The target is a YxeA family protein from Enterococcus: MKKIIFTALPFLLASGGIFYWYHDNYGTNDYYTKINQAGTRTYIGEGAGHKVYKYRYKLASFNACGEELDIDFNSRKDHPMKKDAYLIVHVNHKKGVMGWEEIAKSQLPKKAENHLN

The starting binder is a nanobody: QVQLVESGGGLVQAGDSLTLSCAASGRTDSIVTMGWFRQHPGKEREFVASISLRLGSTYYADSVKGRFTISRDDVKNMVYLQMNSLKPEDTAVYYCAAIAGGGYPNDEGYYDYWGQGTQVTVSS

Here is the predicted structure of the unmutated complex.
């Protein structure tokens, strides 16, 4: 019994550390938001000899439990995102918004919908 | 760095079925959506179908709705396009494509990665 505990415990701690590191760096949690602002046209840098601009959005978002998270992300193109579109947003707490998809209002969790109208 | 490789194209007769496959490799963890586009001779590339890898939602162009079905196998990192009741007007080069990060599935401008294309020819 003690010998098994001594040999198993280091593996459990290492596995727990690896799992935590992976989730902390690559895991995302889902939040829901609405494009209820015009966005701010923001200089991003240079590409192919031309200036690159995107629209920056600072929005409130809410998870399925209704807990708020402020998000900060850029559009993919040099034009505003669709006004009043609902998004599911994939957020990593260290890296921020990792991705998003447009969804219908009917796909919003009830508690998130209550905050987004 | 994502690579997409299509397979399954070929010559078939009108009314036949054909299944296209797309294998994704590389850093696929950022891929949100995979889809199919096609380009008829002398025309612009057009949307065919897409599937959300996170939500499972599927979208189809009106011209293929009811005849084509997109599906996925997450274990193999494969996306399939089942094409039934093929018509001569389905003749095109079919491209697999993927969205990283965020985007709208029916807008080719959001697709970051593209396959080389596979020819589908439907004879009457």
């Amino acid at each position: 019994m003690k010998k098994i505990i001594f040999t198993a415990l280091p593996f459990l701690l290492a596995s727990g550390g690896i799992f935590y590191w992976y989730h902390d760096n690559y895991g995302t949690n889902d939040y829901y938001t609405k494009i209820n602002q015009a966005g701010t046209r923001t200089y991003i840098g240079e590409g192919a000899g031309h200036k690159v601009y995107k629209y920056r959005y600072k929005l409130a978002s809410f998870n399925a439990c209704g807990e708020e998270l402020d998000i900060d992300f850029n559009s993919r193109k040099d034009h505003p995102m669709k006004k009043d579109a609902y998004l599911i947003v994939h957020v990593n707490h260290k890296k921020g918004v990792m991705g998003w998809e447009e969804i219908a209002k009917s796909q919003l969790p009830k508690k998130a919908e209550n905050h987004l109208n | 760095q994502v690579q997409l490789v299509e397979s399954g194209g070929g010559l078939v007769q009108a009314g036949d079925s054909l299944t296209l496959s797309c294998a994704a490799s590389g850093r696929t963890d950022s891929i949100v959506t995979m889809g199919w586009f096609r380009q008829h001779p002398g025309k612009e590339r057009e949307f065919v179908a897409s599937i959300s890898l996170r939500l499972g939602s599927t979208y189809y162009a009106d011209s293929v709705k009811g005849r084509f079905t997109i599906s996925r196998d997450d274990v193999k990192n494969m996306v399939y396009l089942q094409m039934n009741s093929l018509k001569p007007e389905d003749t095109a080069v079919y491209y697999c494509a993927a969205i990283a990060g965020g985007g709208y599935p029916n807008d080719e401008g959001y697709y970051d990665y593209w396959g080389q294309g596979t020819q589908v020819t439907v004879s009457s």

The site spans the target's strand around W100 and E101, neighbouring strand residues I88 and H90, and a loop carrying R76 and K77. The binder's CDR1 and CDR2 meet target E101, while its CDR3 lies against target W100 and the loop. Numbering runs sequentially along each chain, without an antibody scheme. All structures and outcomes here are computed, not measured.

## Variant 1: T33->H, R54->S and G101->F

Together, T33->H, R54->S and G101->F are predicted to bind the target better than the starting design. Binder H33 in CDR1 and S54 in CDR2 now hydrogen-bond to target E101, although the salt bridge from the old R54 to target D30 is gone. In CDR3, F101 rests against target R76 but loses glycine's backbone bond to target W100. No substitution can be credited alone, and all three enter the current lead.

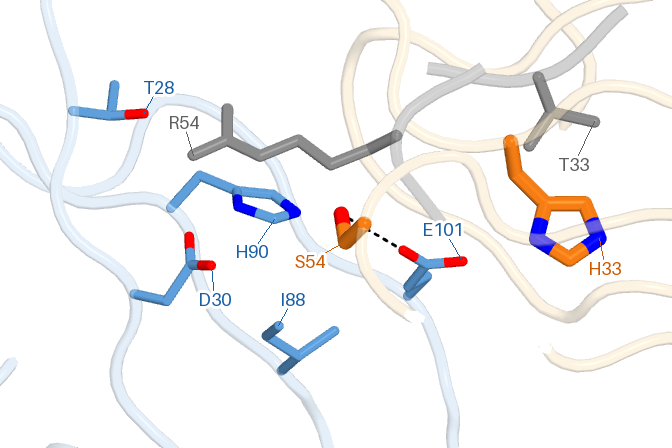
R54->S and T33->H near target D30, H90 and E101, with old side chains gray, new ones orange and target residues blue. Dashes in these pictures mark polar contacts in a single prediction; the discussion ignores those that don't recur across predictions.

## Variant 2: G103->L

With G103->L, predicted affinity falls sharply, and no reliable pose emerges. Binder G103 forms backbone hydrogen bonds with target W100 and E102. Such a close approach probably leaves no room for leucine.

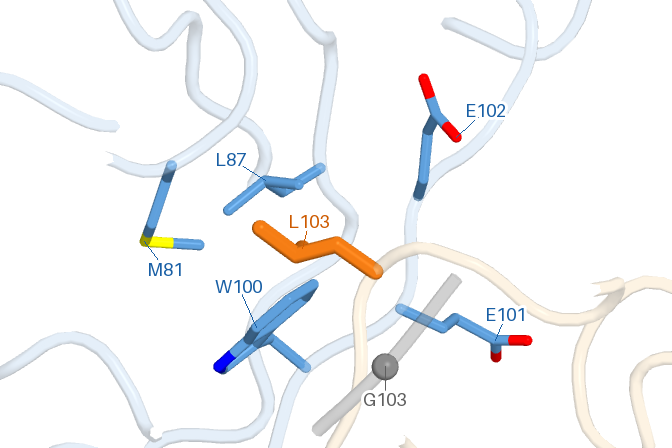
G103->L, laid onto the lead's pose, near target W100, E101 and E102.

## Variant 3: S57->A and G109->D

For S57->A with G109->D, modelled binding is stronger than the current lead's. Binder position 57 trades a hydrogen bond to target Q107 for packing against it, while D109 only grazes target K77, where glycine made a backbone bond. These contacts do not explain the gain. Both substitutions are kept.

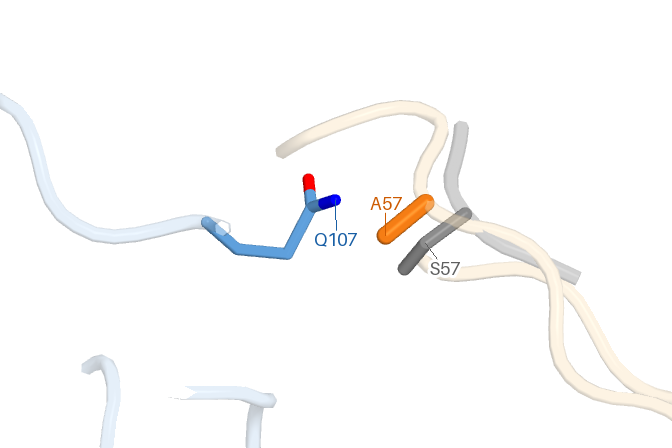
S57->A beside target Q107.

## Variant 4: V32->L

The binder bearing V32->L is expected to hold the target better than the current lead. The longer CDR1 side chain still touches target H90 and E101 and now reaches G99, while binder F101 forms a backbone bond with target W100. Leucine plausibly fills the space over the strand more fully, and it joins the lead.

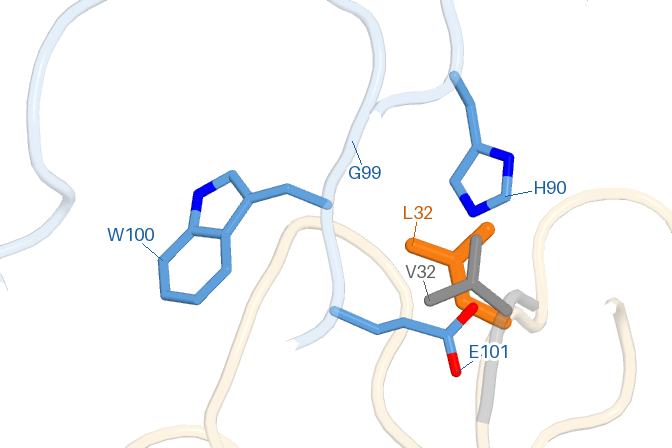
V32->L among target H90, G99, W100 and E101.

## Variant 5: G102->I

With G102->I, predicted engagement drops steeply, leaving no dependable pose. The backbone of binder G102 hydrogen-bonds to target R76. Bulky, branched isoleucine may crowd this spot or resist a bend that glycine adopts easily.

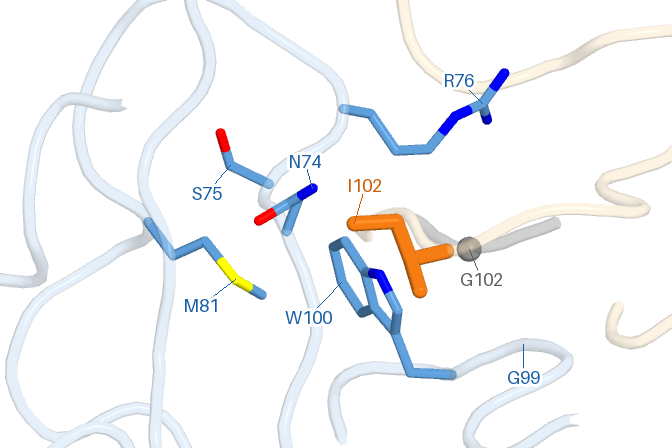
G102->I, laid onto the lead's pose, near target R76, M81 and W100.

## Variant 6: L55->W

L55->W is predicted to make the binder far inferior to the current lead. Tryptophan keeps leucine's contacts with target I88 and I103 and reaches Q107, but binder A57 loses touch with that residue. The contacts hardly account for so large a drop, though the wide ring system may displace CDR2.

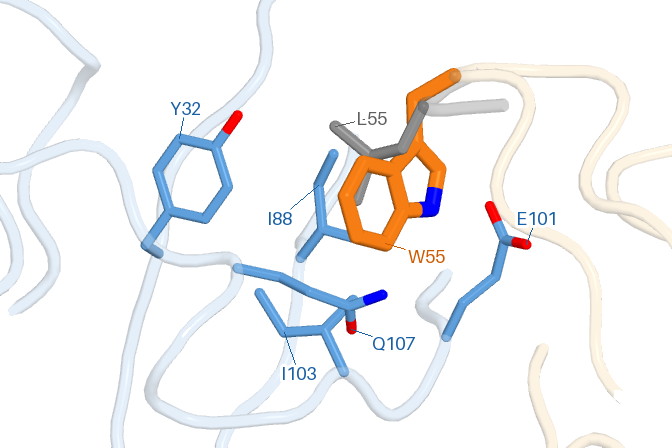
L55->W near target I88, I103 and Q107.

## Variant 7: H33->S, F101->D and Y110->E

Given H33->S, F101->D and Y110->E, computed affinity decreases greatly. Binder S33 loses the hydrogen bond to target E101, D101 merely brushes target R76, and E110 gives up tyrosine's packing on target R76, K77 and W100. Neither new acid forms a salt bridge with the basic loop. Any of these losses could contribute.

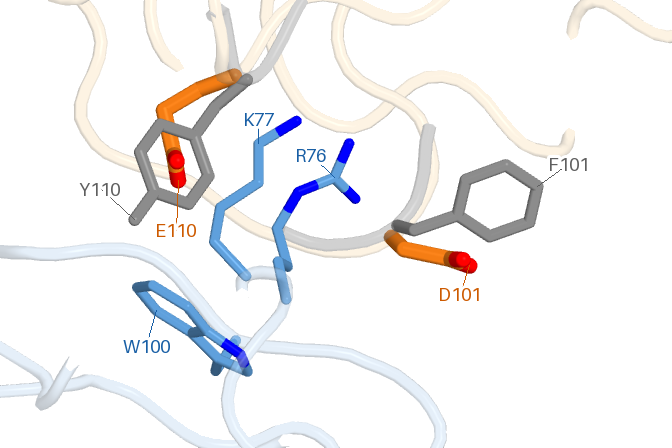
Y110->E and F101->D near target R76, K77 and W100, with the old binder laid onto the new pose.

## Variant 8: F101->Y

For F101->Y, predicted binding is on par with the current lead's. Tyrosine preserves both the packing on target R76 and the backbone bond with target W100. Its hydroxyl finds no partner, and the lead keeps phenylalanine.

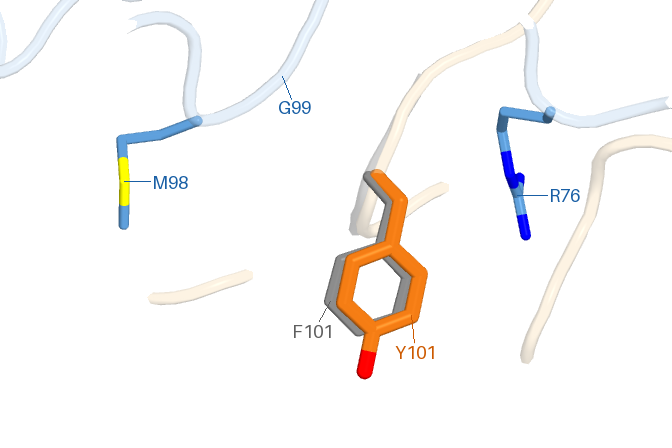
F101->Y near target R76, M98 and G99.

## Variant 9: F101->R

The binder bearing F101->R is expected to hold on about as well as the current lead, which stays unchanged. The same contacts survive despite the positive charge beside target R76. Arginines can stack on one another, so a flat group may matter more here than an aromatic ring.

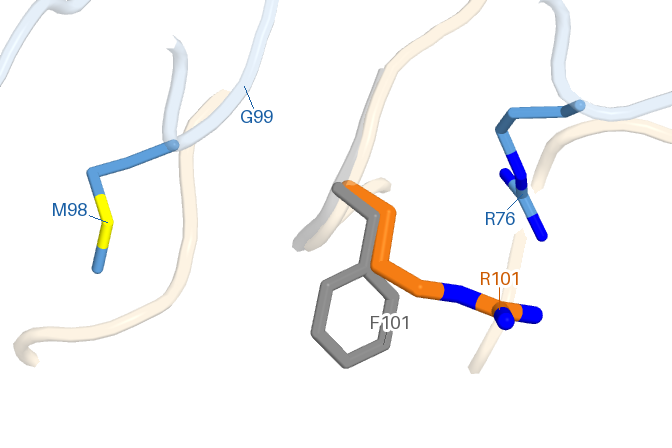
F101->R near target R76, M98 and G99.

## Variant 10: S52->L and G103->P

With S52->L and G103->P, modelled engagement weakens drastically, and no pose can be trusted. Leucine lacks the hydroxyl that binder S52 offers target E101. Proline stiffens CDR3 and removes a backbone NH where it pairs with the target strand. Either could be responsible.

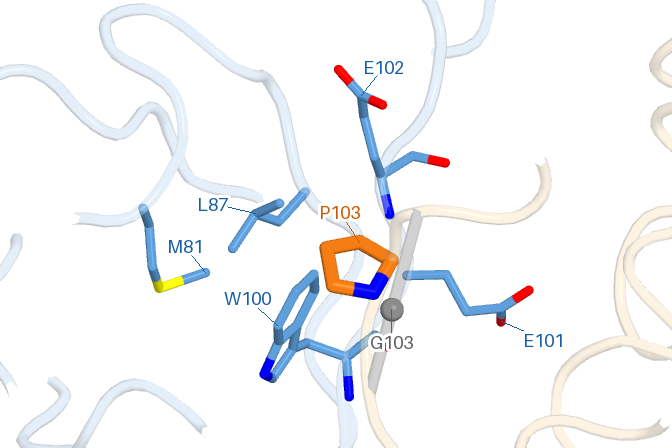
G103->P, laid onto the lead's pose, near target W100, E101 and E102.

## Variant 11: D112->K

D112->K is predicted to leave the binder much worse than the current lead. Binder D112 in CDR3 forms a salt bridge with target R76, whereas lysine makes no lasting contact. Binder F101 picks up target M98 and G99, but that apparently cannot replace the charge pair.

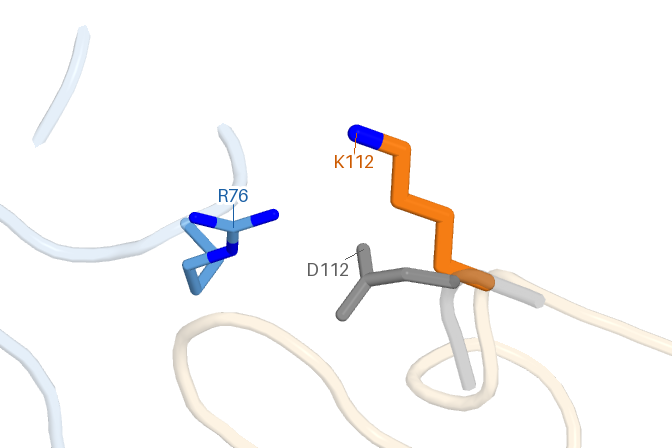
D112->K beside target R76.

## Variant 12: S54->N, Y104->A and D112->E

With S54->N, Y104->A and D112->E, predicted affinity decreases. Binder N54 no longer hydrogen-bonds to target E101. Binder A104 retains contact with target E102 but loses tyrosine's packing on target K82 and W100 and its hydrogen bond to the K82 backbone. Binder E112 misses target R76 despite keeping the charge, which hints that length matters too. The cost cannot be divided among them.

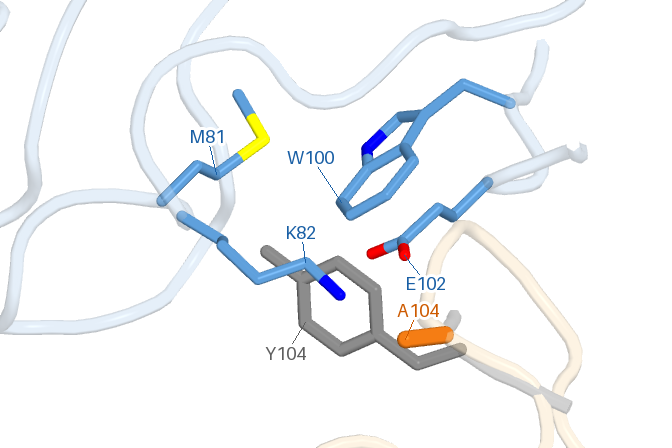
Y104->A near target K82, W100 and E102.

## Variant 13: Y110->G

For Y110->G, computed binding is far weaker than the current lead's. The backbone bond to target R76 remains, but the packing on target R76, K77 and W100 vanishes. Binder D109 also loses a backbone bond to K77 that it makes in the lead. The ring seems to brace CDR3 against the target loop.

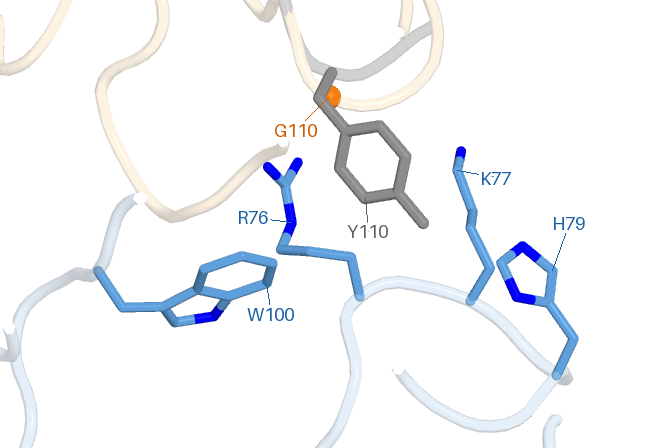
Y110->G near target R76, K77 and W100.

## Variant 14: L55->Y

The binder bearing L55->Y is expected to match the current lead, so leucine stays. Tyrosine packs on target I88, E101 and I103 and hydrogen-bonds to the backbone of target E102, without a net benefit. An aromatic ring can therefore fit, suggesting that tryptophan's problem is its size or shape.

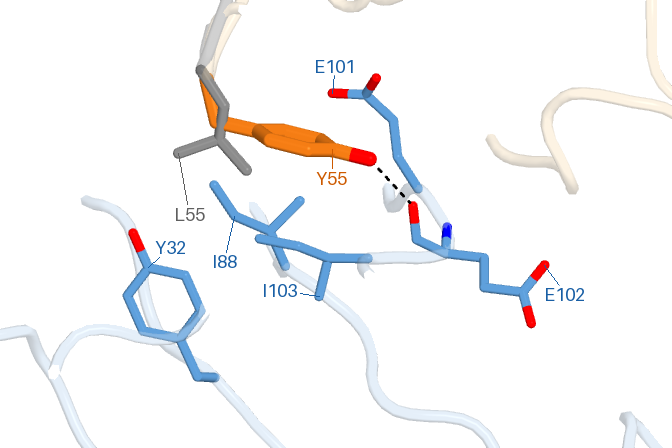
L55->Y near target I88, E101, E102 and I103.

## Variant 15: A57->G and G103->D

With A57->G and G103->D, predicted engagement falls heavily, with no convincing pose. Binder position 57 loses the methyl that touched target Q107, and position 103 gains a charged side chain near target E101 and E102. The effects are not separable, but every variant replacing binder G103 has lost its pose.

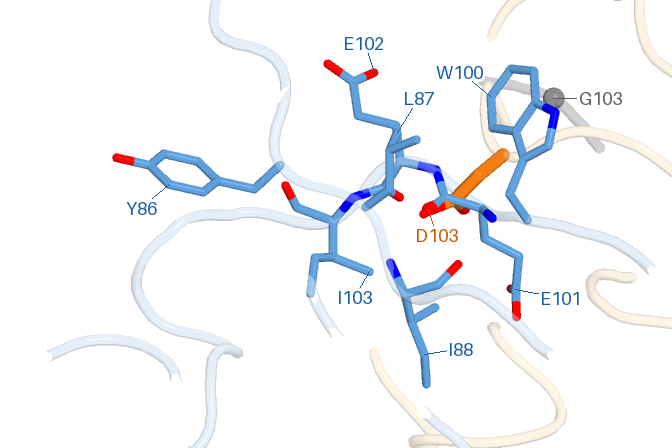
G103->D, laid onto the lead's pose, near target W100, E101 and E102.

## Variant 16: F101->D and Y110->E

F101->D with Y110->E is predicted to make the binder far inferior to the current lead, and it yields no reliable pose. Even with binder H33 intact, swapping the rings that lie against target R76 for acids is costly. Removing the Y110 ring was already damaging alone, so the share of D101 is unknown.

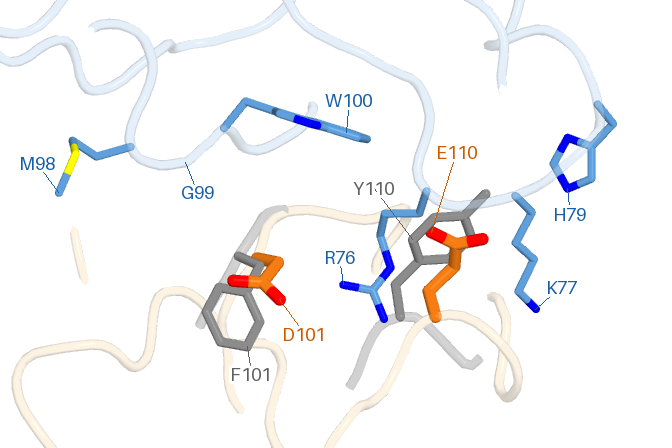
Y110->E and F101->D near target R76, K77 and W100.

## What the target wants

The best design is variant 4, carrying V32->L, T33->H, R54->S, S57->A, G101->F and G109->D. It has a confidently modelled interface and is predicted to bind far better than the start.

Its sequence is: QVQLVESGGGLVQAGDSLTLSCAASGRTDSILHMGWFRQHPGKEREFVASISLSLGATYYADSVKGRFTISRDDVKNMVYLQMNSLKPEDTAVYYCAAIAFGGYPNDEDYYDYWGQGTQVTVSS

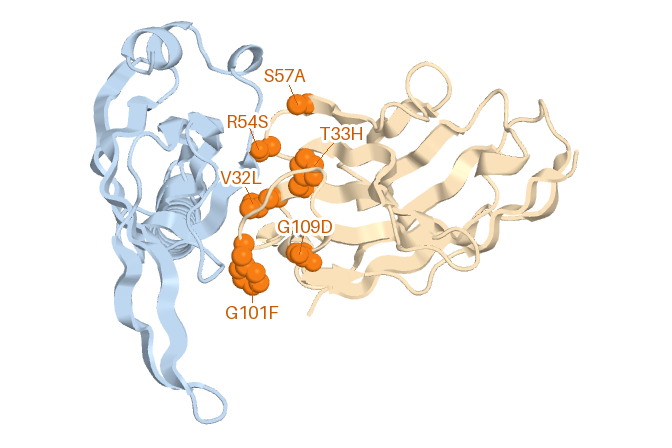
The final complex, with the target pale blue, the binder pale orange and side chains changed from the start as orange spheres.

The predictions favor a CDR3 that lies close against the target, with glycines at binder positions 102 and 103 allowing backbone bonds to target R76, W100 and E102. At the basic loop, they favor an aspartate at binder 112 to pair with target R76 and a tyrosine at binder 110 to cover target R76, K77 and W100. Binder Y104 adds packing on target K82 and W100, though it was never changed alone. Binder 101 accepts phenylalanine, tyrosine or arginine.

Around target E101, the favored design places hydrogen-bond donors at binder H33, S52 and S54, whose individual worth remains untested. Beside them, leucine is preferred to valine at binder 32, and leucine or tyrosine at binder 55 suits the greasy patch of target I88 and I103.

The predictions argue against adding side chains at binder 102 or 103, tryptophan at 55, a positive charge at 112, and trading the ring at 110 for glycine or, together with 101, for acids.